# Minibinder variants against a B3/B4 tRNA-binding domain

The target was a B3/B4 tRNA-binding domain-containing protein from Bacillota, possibly a single domain of it. Its binding site consisted mostly of loops, together with one face of a helix. The binder, an 84-residue minibinder, met this surface with helices 1 and 3.

Target sequence: MNCQIEPAVSAIGVKTVFGCVEGITNSGLPSTWEKERNARLARLLERYTDLAVHEDPILEGYHILHDRAGVKRRKNIPSSENLIKSLLKHRDMPFISLVVDIYNIISMDSKLCVAAHDQDKIEGNLTVRFSDGSETYVPIGQDHPVAMNPHEYCYCDDSNEVLCRLEIRQVNKTKISENVKNVLYIIEGNDATEDDYLKSVMEEIIKTTIQYCGGHGSLVTPCILPQSGKERGDF

Starting binder sequence: PSIELRKAFKDYEEDLDFAINENEDMLEDAQDRIKELDATPEGKGNKKARKRLEASEKGLLSTEKKLDKAVADFEAAKKANGIN

Backbone model:
């Protein structure tokens, strides 16, 4: 499985960093992680009093990408912002699994939108591209396909199935389960996120995953696909 | 009701609210896009897009019915457990 990027998506300012951790155990809640998660959540609650999205360059940067893609802000809240808002509202975060806990906490701490996918469920290559509306998209919470909007950035596998729309929501196909063995992590950045910052956060996710779930991992270098003769706006 | 039980009900209520809002947004979008297809001769001729959007709308209406039932079941469970 290769990670591939169509240059048209990068041209509007979307950045991506990939990492994988293989041979993990995602079952259970070790007491060492339970203590660490509680400490991290407490620090996040002290750090965030109110969330002024427009005053935060990283959080606002995702909305600027949505503007460039013609996506309505109200309906499409970037995942890191949504997590932080939920944490502030509820003063807690439910535990789902080690992998989900780790990347959600680091996402809130870094303000970066992070996703995790069961690598063994990805068919062929993963491609970061704009949608054409023909893709299969089955978001978590639905048992049927939902129509993709054309001209949105997303990433898909070779079966033409969406794995993530924008940087918002994961799908049933690659959802992290307790039985996951091989995880692909993706960070999406924007103009306000330096490349070194994105890489350092991915390295933290990989290190923390290995510490609590085991396995071995690394950054994944994507292939930049040849640019077509068409500009992004030709769709 | 225990602190643990109250938290479980609160967590589930939040999951339901999130799922309802997500489904409403997707349903509205599908319906708006069907209207957009009907607005031009090119859109009216795009049978593949229409078929996908209509299937999406049908599935989202089915999910709405399931969520309505889940809300009713949740409210009954709250009452049975003395949770306001």
């Amino acid at each position: 499985m290769n990670c591939q990027i169509e240059p048209a998506v990068s041209a509007i300012g979307v950045k991506t960093v990939f990492g994988c951790v293989e041979g993990i155990t995602n079952s259970g809640l070790p007491s060492t992680w339970e203590k660490e998660r509680n400490a991290r959540l407490a620090r996040l609650l002290e750090r965030y009093t109110d969330l002024a999205v427009h005053e935060d360059p990283i959080l606002e940067g995702y909305h600027i990408l949505h503007d460039r893609a013609g996506v309505k802000r109200r309906k499409n809240i970037p995942s890191s912002e949504n997590l932080i808002k939920s944490l502030l509202k509820h003063r807690d975060m439910p535990f789902i699994s080690l992998v989900v806990d780790i990347y959600n906490i680091i996402s809130m701490d870094s303000k970066l939108c992070v996703a995790a996918h069961d690598q063994d469920k990805i068919e062929g290559n993963l491609t970061v591209r704009f949608s054409d509306g023909s893709e299969t998209y089955v978001p978590i919470g639905q048992d049927h396909p939902v129509a993709m909007n054309p001209h949105e950035y997303c990433y898909c596998d070779d079966s033409n199935e969406v794995l993530c729309r924008l940087e918002i929501r994961q799908v049933n196909k690659t959802k992290i389960s307790e039985n996951v063995k091989n995880v692909l992590y993706i960070i999406e950045g924007n103009d306000a996120t330096e490349d070194d910052y994105l890489k350092s956060v991915m390295e933290e996710i990989i290190k923390t995953t290995i510490q609590y779930c085991g396995g071995h991992g690394s950054l994944v270098t994507p292939c930049i696909l040849p640019q077509s003769g068409k500009e992004r706006g030709d769709f | 009701p225990s602190i643990e039980l109250r938290k479980a009900f609160k967590d589930y209520e939040e999951d339901l609210d999130f799922a309802i809002n997500e489904n409403e947004d997707m349903l509205e979008d599908a319906q708006d896009r069907i209207k957009e297809l009907d607005a031009t001769p090119e859109g009216k001729g795009n049978k593949k897009a229409r078929k996908r959007l209509e299937a999406s709308e049908k599935g989202l209406l089915s999910t709405e019915k399931k969520l309505d039932k889940a809300v009713a079941d949740f409210e009954a469970a709250k009452k049975a457990n003395g949770i306001n």

All structures and outcomes were computed, and none was measured in the laboratory.

At the start, binder helix 1 ran past target D92 and H90 to target R74, K75 and N149, while helix 3 lay along the target's Q142–A147 loop. Each mutant was made from the working design, the best so far, and compared with it. Residues belong to the binder unless marked as the target's.

## Mutant 1

D15->M + E22->A + L53->Y was expected to be a much stronger binder. L53, on helix 3, had only grazed target A147, whereas Y53 rested against it and hydrogen-bonded to target N149. On helix 1, A22 gave up a salt bridge to target R169, and position 15 had no lasting contact before or after. The tyrosine's reach and hydroxyl were the likeliest source of the gain, although it was not tested alone. All three substitutions entered the working design.

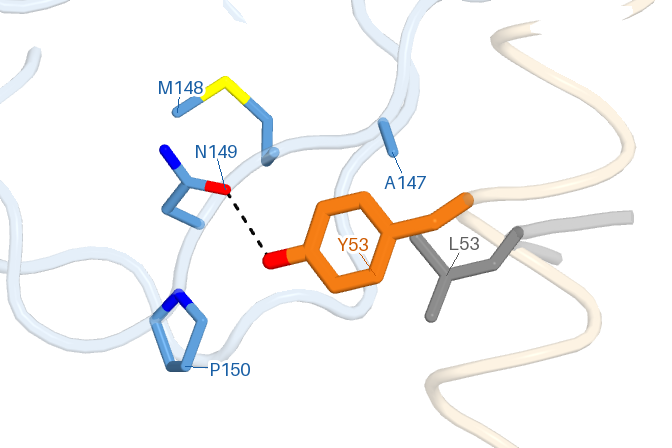
L53->Y beside target A147 and N149, with the old side chain gray, the new one orange and target residues blue. These views use one predicted model apiece and draw its polar contacts as dashes; only those that persist from model to model count as bonds in the text.

## Mutant 2

With I3->Q + D11->N + F18->M + S56->T, predicted binding was about the same. N11 stayed against target P94 and removed a negative charge near target D92. T56 kept the hydrogen bond to the backbone of target A147 but packed only against target V146. M18 traded contact with target R169 for a slight touch on target S86, and position 3 remained off the interface. Small gains and losses may have cancelled, and the working design was retained.

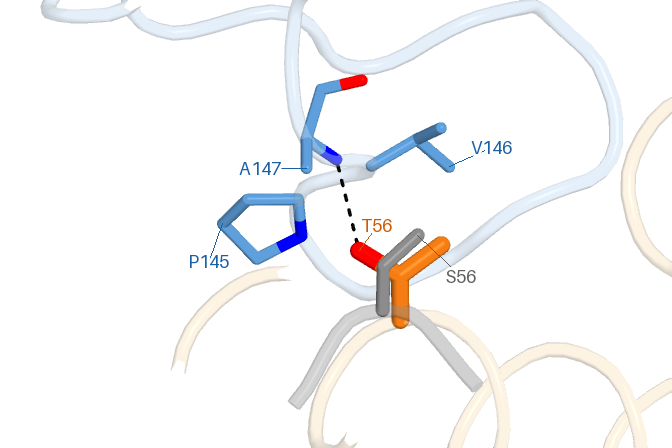
S56->T next to target P145, V146 and A147.

## Mutant 3

A far weaker binder was expected from D11->L + L60->W, and it was dropped. The mutant could not be placed reliably on the target, so its contacts were unknown. D11 had lain against target P94, and L60 had brushed target Q142 and V146. Tryptophan may have been too large to fit beside that loop, though L11 could also have contributed.

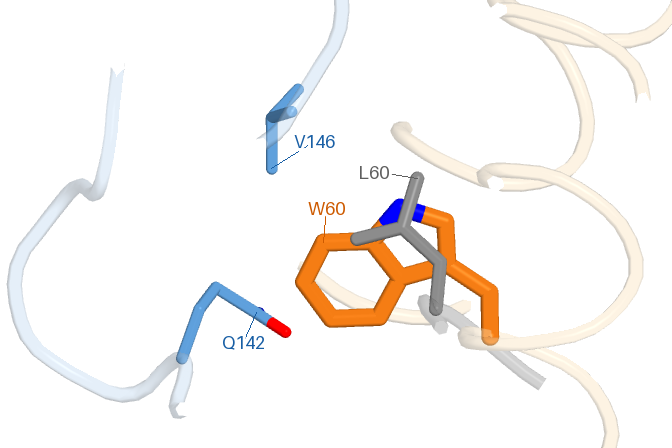
L60->W laid onto the earlier design's pose, near target Q142 and V146.

## Mutant 4

N23->F + M26->A was expected to be a much weaker binder and was set aside. No dependable binding arrangement emerged. From the middle of helix 1, N23 had hydrogen-bonded to target Q142, and M26 had nestled against target P139, Q142 and V146. Phenylalanine cannot supply that bond and alanine is too short for that packing, so either substitution could have been responsible.

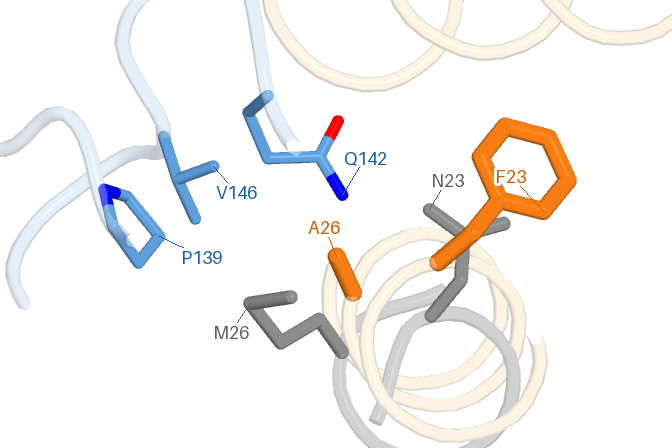
N23->F + M26->A overlaid on the earlier pose, with target P139, Q142 and V146.

## Mutant 5

For D11->Y + S62->T, the expectation was a weaker binder, so neither was kept. Y11 touched target P94 as the aspartate had, and position 62 made no regular contact in either form. Elsewhere, E14 lost its packing with target P94 and E28 with target K75, while D29 gained some with target N149. The larger ring may have nudged helix 1, but the contacts gave no clear explanation.

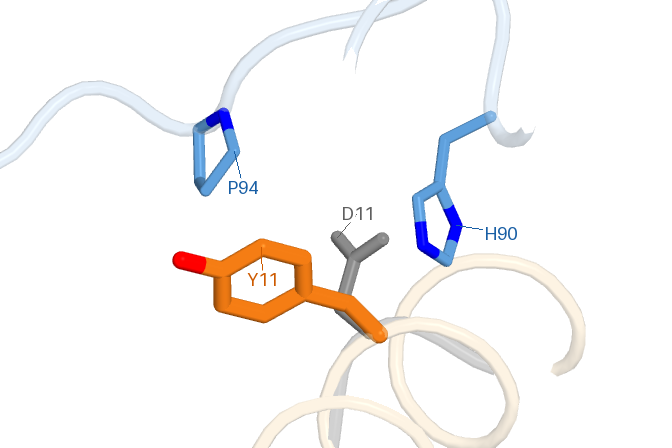
D11->Y near target H90 and P94, with the old binder laid onto the new pose.

## Mutant 6

E14->Y + D17->N was expected to be a stronger binder. E14 had touched target H90 and P94 while holding its negative charge close to target D92. Y14 removed that pairing and extended the packing to target S86 and M93. N17 settled against target H90, which D17 had hardly reached. An uncharged side chain at position 14 plausibly suited this partly nonpolar patch, and both substitutions were carried forward.

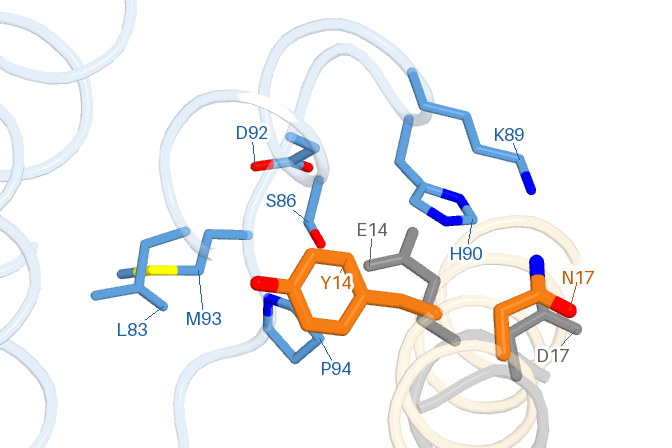
E14->Y + D17->N among target S86, H90, D92, M93 and P94.

## Mutant 7

E13->Q + R33->I + E36->Q + S56->K gave what was expected to be a far weaker binder. It had no trustworthy pose and was discarded. R33 had formed a salt bridge with target E152 and a hydrogen bond with target N149, neither available to isoleucine. S56 had sat close against target V146 and A147, where lysine might not fit. E13 and E36 had made little or no contact, so they were less likely causes.

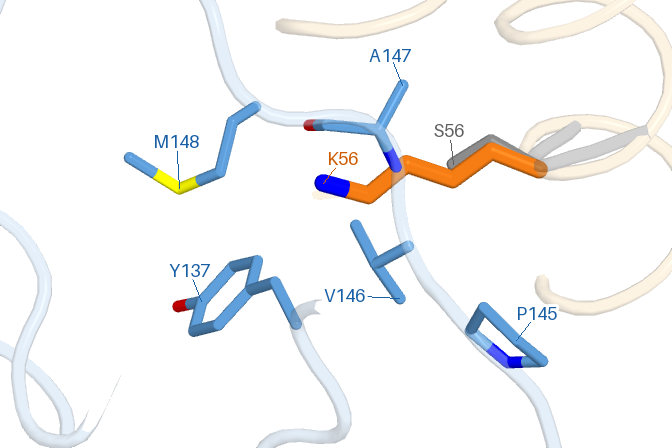
S56->K placed on the earlier pose, beside target V146, A147 and M148.

## Mutant 8

E36->D + G59->Y was expected to be a weaker binder. The backbone of G59 had hydrogen-bonded to target H144. Y59 instead bonded to target Q142 and D143 and leaned on target Q142 and H144. However, N23 and T63 both lost their hydrogen bonds to target Q142, and M26 left target V146. Since position 36 stayed clear of the target, the tyrosine probably displaced better interactions than it added. The working design stood.

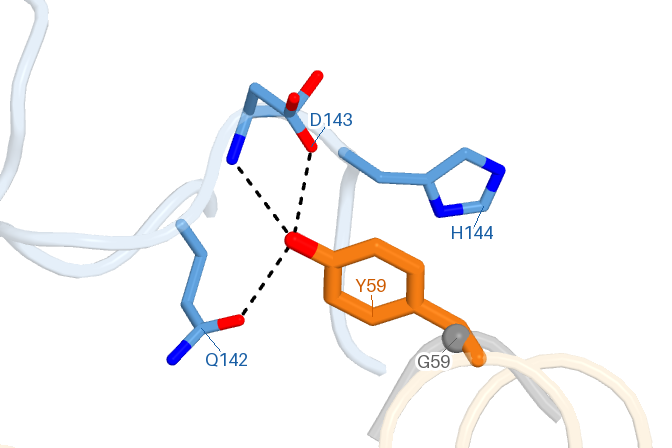
G59->Y with target Q142, D143 and H144.

## Mutant 9

The prediction for D25->N + D29->L + E36->Q was a much weaker binder, and it was not adopted. D25 had rested on target K75 and D29 had hydrogen-bonded to target N149, but none of the new residues held a contact. The binder shifted, separating Y14 from target M93 and M26 from target V146 and R169. Losing the polar link at position 29 may have helped unseat helix 1.

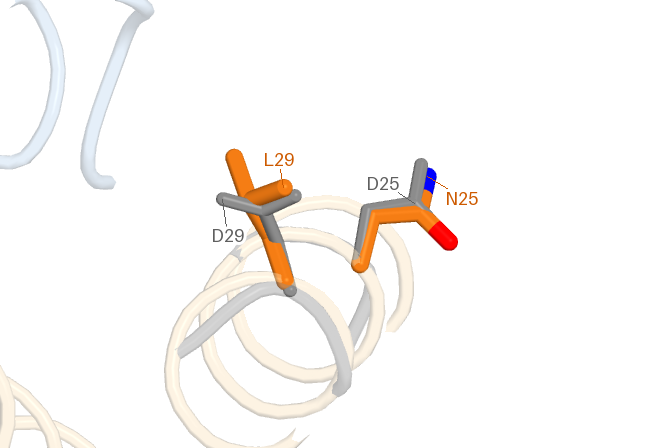
D25->N + D29->L, with the old binder laid onto the new pose and no target residue near enough to draw.

## Mutant 10

A stronger binder was expected from Y14->I + M15->K + N17->D + D25->A. I14 fitted against target H90, D92, M93 and P94, giving up target S86. The restored D17 kept contact with target H90, added a hydrogen bond to it and formed a salt bridge with target K89. M15 had by now been touching target P94 and I96, and K15 retained only the former. A25 still met target K75.

Nearby, K7 gained a hydrogen bond to the backbone of target M93, though it also approached the positive target R37, and K10 reached target H90. Because D17 had contributed little alongside E14, its value perhaps depended on its neighbours. This mutant became the working design.

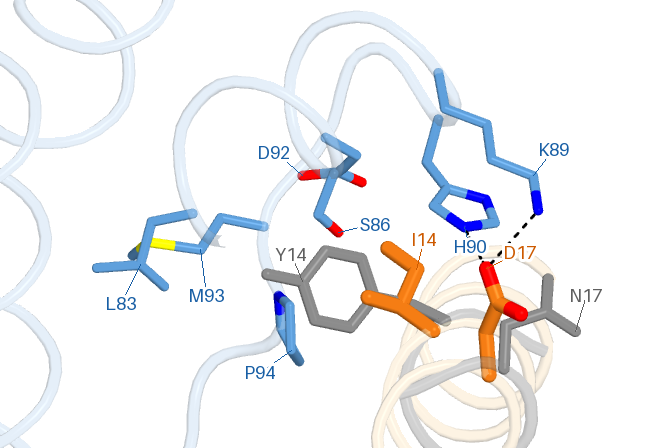
Y14->I + N17->D facing target K89, H90, D92, M93 and P94.

## Mutant 11

F18->T + R52->E was expected to be a far weaker binder. It found no reliable placement and was rejected. F18 had covered N82 and S86 on the target's helix, and R52 had hydrogen-bonded to the backbone of target G133 and E135. Threonine offers less packing surface, and glutamate cannot donate to backbone carbonyls, so both losses may have mattered.

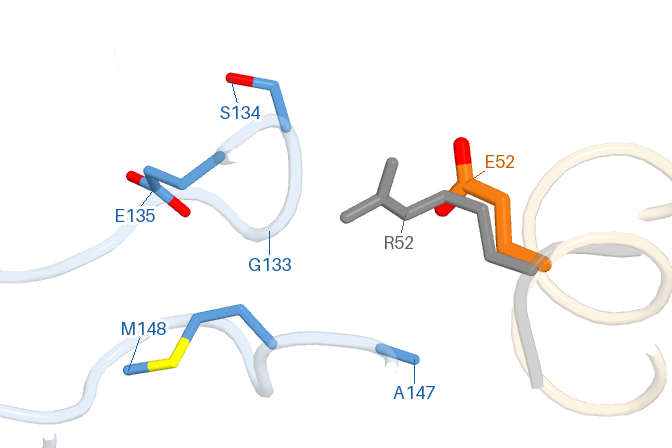
R52->E superimposed on the earlier pose, near target G133, S134 and E135.

## Mutant 12

With E13->Y + R33->V + L60->Y, the binder was expected to be much weaker. No convincing complex was obtained, and nothing was kept. E13 had touched target H90, and L60 target Q142. The mutant combined loss of the R33 links to target N149 and E152, as in mutant 7, with an aromatic residue at position 60, as in mutant 3. Their effects could not be separated from that of Y13.

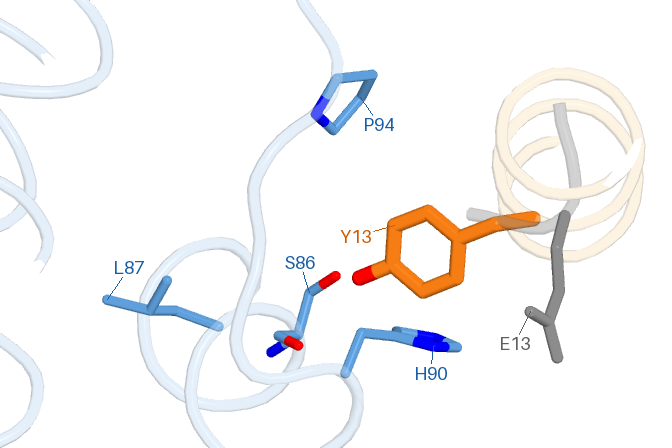
E13->Y laid onto the earlier pose, with target S86, L87, H90 and P94.

## Mutant 13

D11->P + R33->I was expected to be a far weaker binder. Its position on the target was uncertain, and it was dropped. D11 had contacted target P94 and hydrogen-bonded to the backbone of target F95. Proline lacks that bonding ability and may have distorted helix 1, while isoleucine again removed the charge that paired with target E152.

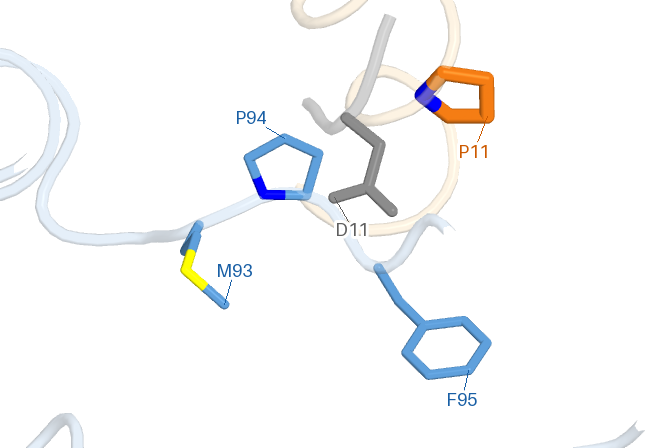
D11->P overlaid on the earlier pose, beside target M93, P94 and F95.

## Mutant 14

K7->H + D11->Q left expected binding essentially unchanged. K7 had formed a salt bridge with target D92 and bonded to the backbone of target M93, whereas H7 made only a hydrogen bond to target D92. Q11 stayed on target P94 but lost the bond to target F95. Relief of like-charge pairings, K7 with target R37 and D11 with target D92, may have offset these losses. The working design was not altered.

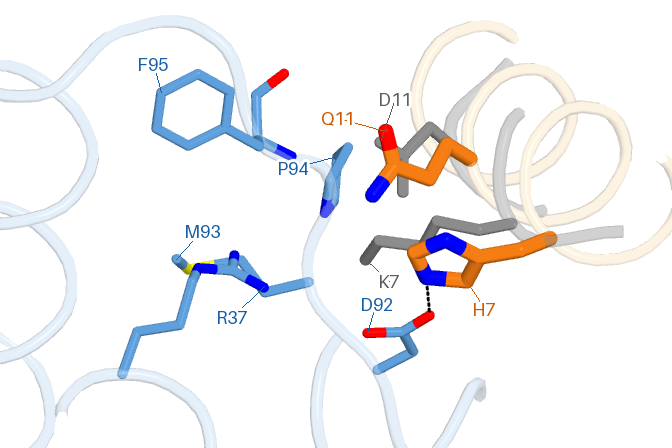
K7->H + D11->Q near target R37, D92, M93, P94 and F95.

## Mutant 15

A weaker binder was expected from K7->D + D32->E + T63->M, which was not carried forward. D7 lost all of the lysine's contacts, possibly through repulsion by target D92, and D11, I14 and D17 also shed interactions nearby. M63 still touched target Q142 but no longer hydrogen-bonded to it. E32 preserved the salt bridge to target K72, leaving positions 7 and 63 as the likelier causes.

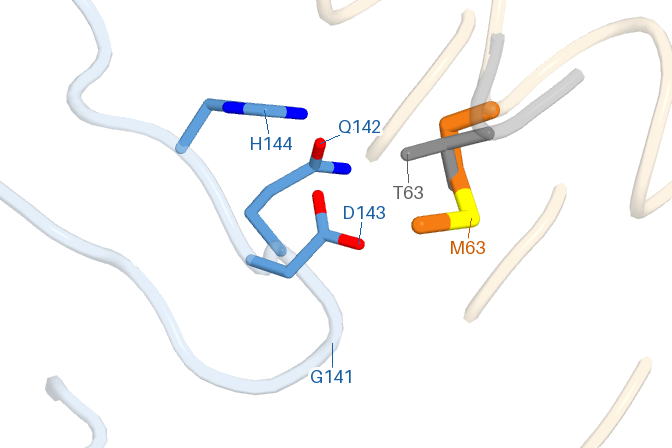
T63->M beside target G141, Q142, D143 and H144.

## The best design

Mutant 10 was the best overall and was expected to be a much stronger binder than the start. Its net substitutions were E14->I + D15->K + E22->A + D25->A + L53->Y.

Final sequence: PSIELRKAFKDYEIKLDFAINANEAMLEDAQDRIKELDATPEGKGNKKARKRYEASEKGLLSTEKKLDKAVADFEAAKKANGIN

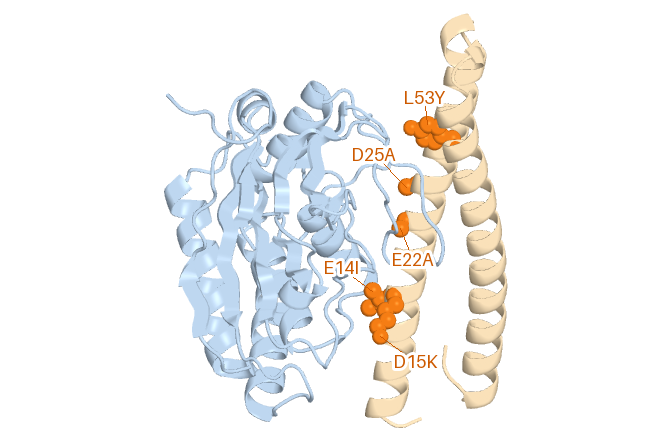
The final complex, with the target pale blue, the binder pale orange and side chains that differ from the start as orange spheres.

## What the target wants from a binder

Substitutions were always made in groups, so preferences at single positions are inferences. On helix 1, the predictions favored a hydrophobic residue at 14 against target H90, M93 and P94, supported by D17 beside target K89 and a hydrogen-bond donor at 7 for target D92. They also favored keeping the large nonpolar F18 and M26, and the polar N23, D29 and R33 facing target Q142, N149 and E152.

On helix 3, they favored R52 for the target backbone, Y53 for target A147 and N149, a small hydroxyl side chain at 56, and T63 for target Q142. The changes to avoid were added bulk at 56, 59 or 60, nonpolar replacements for R33, and acidic residues at 7 or 52. Position 11 tolerated amides, whereas leucine, tyrosine and proline there appeared only in mutants predicted to bind more weakly.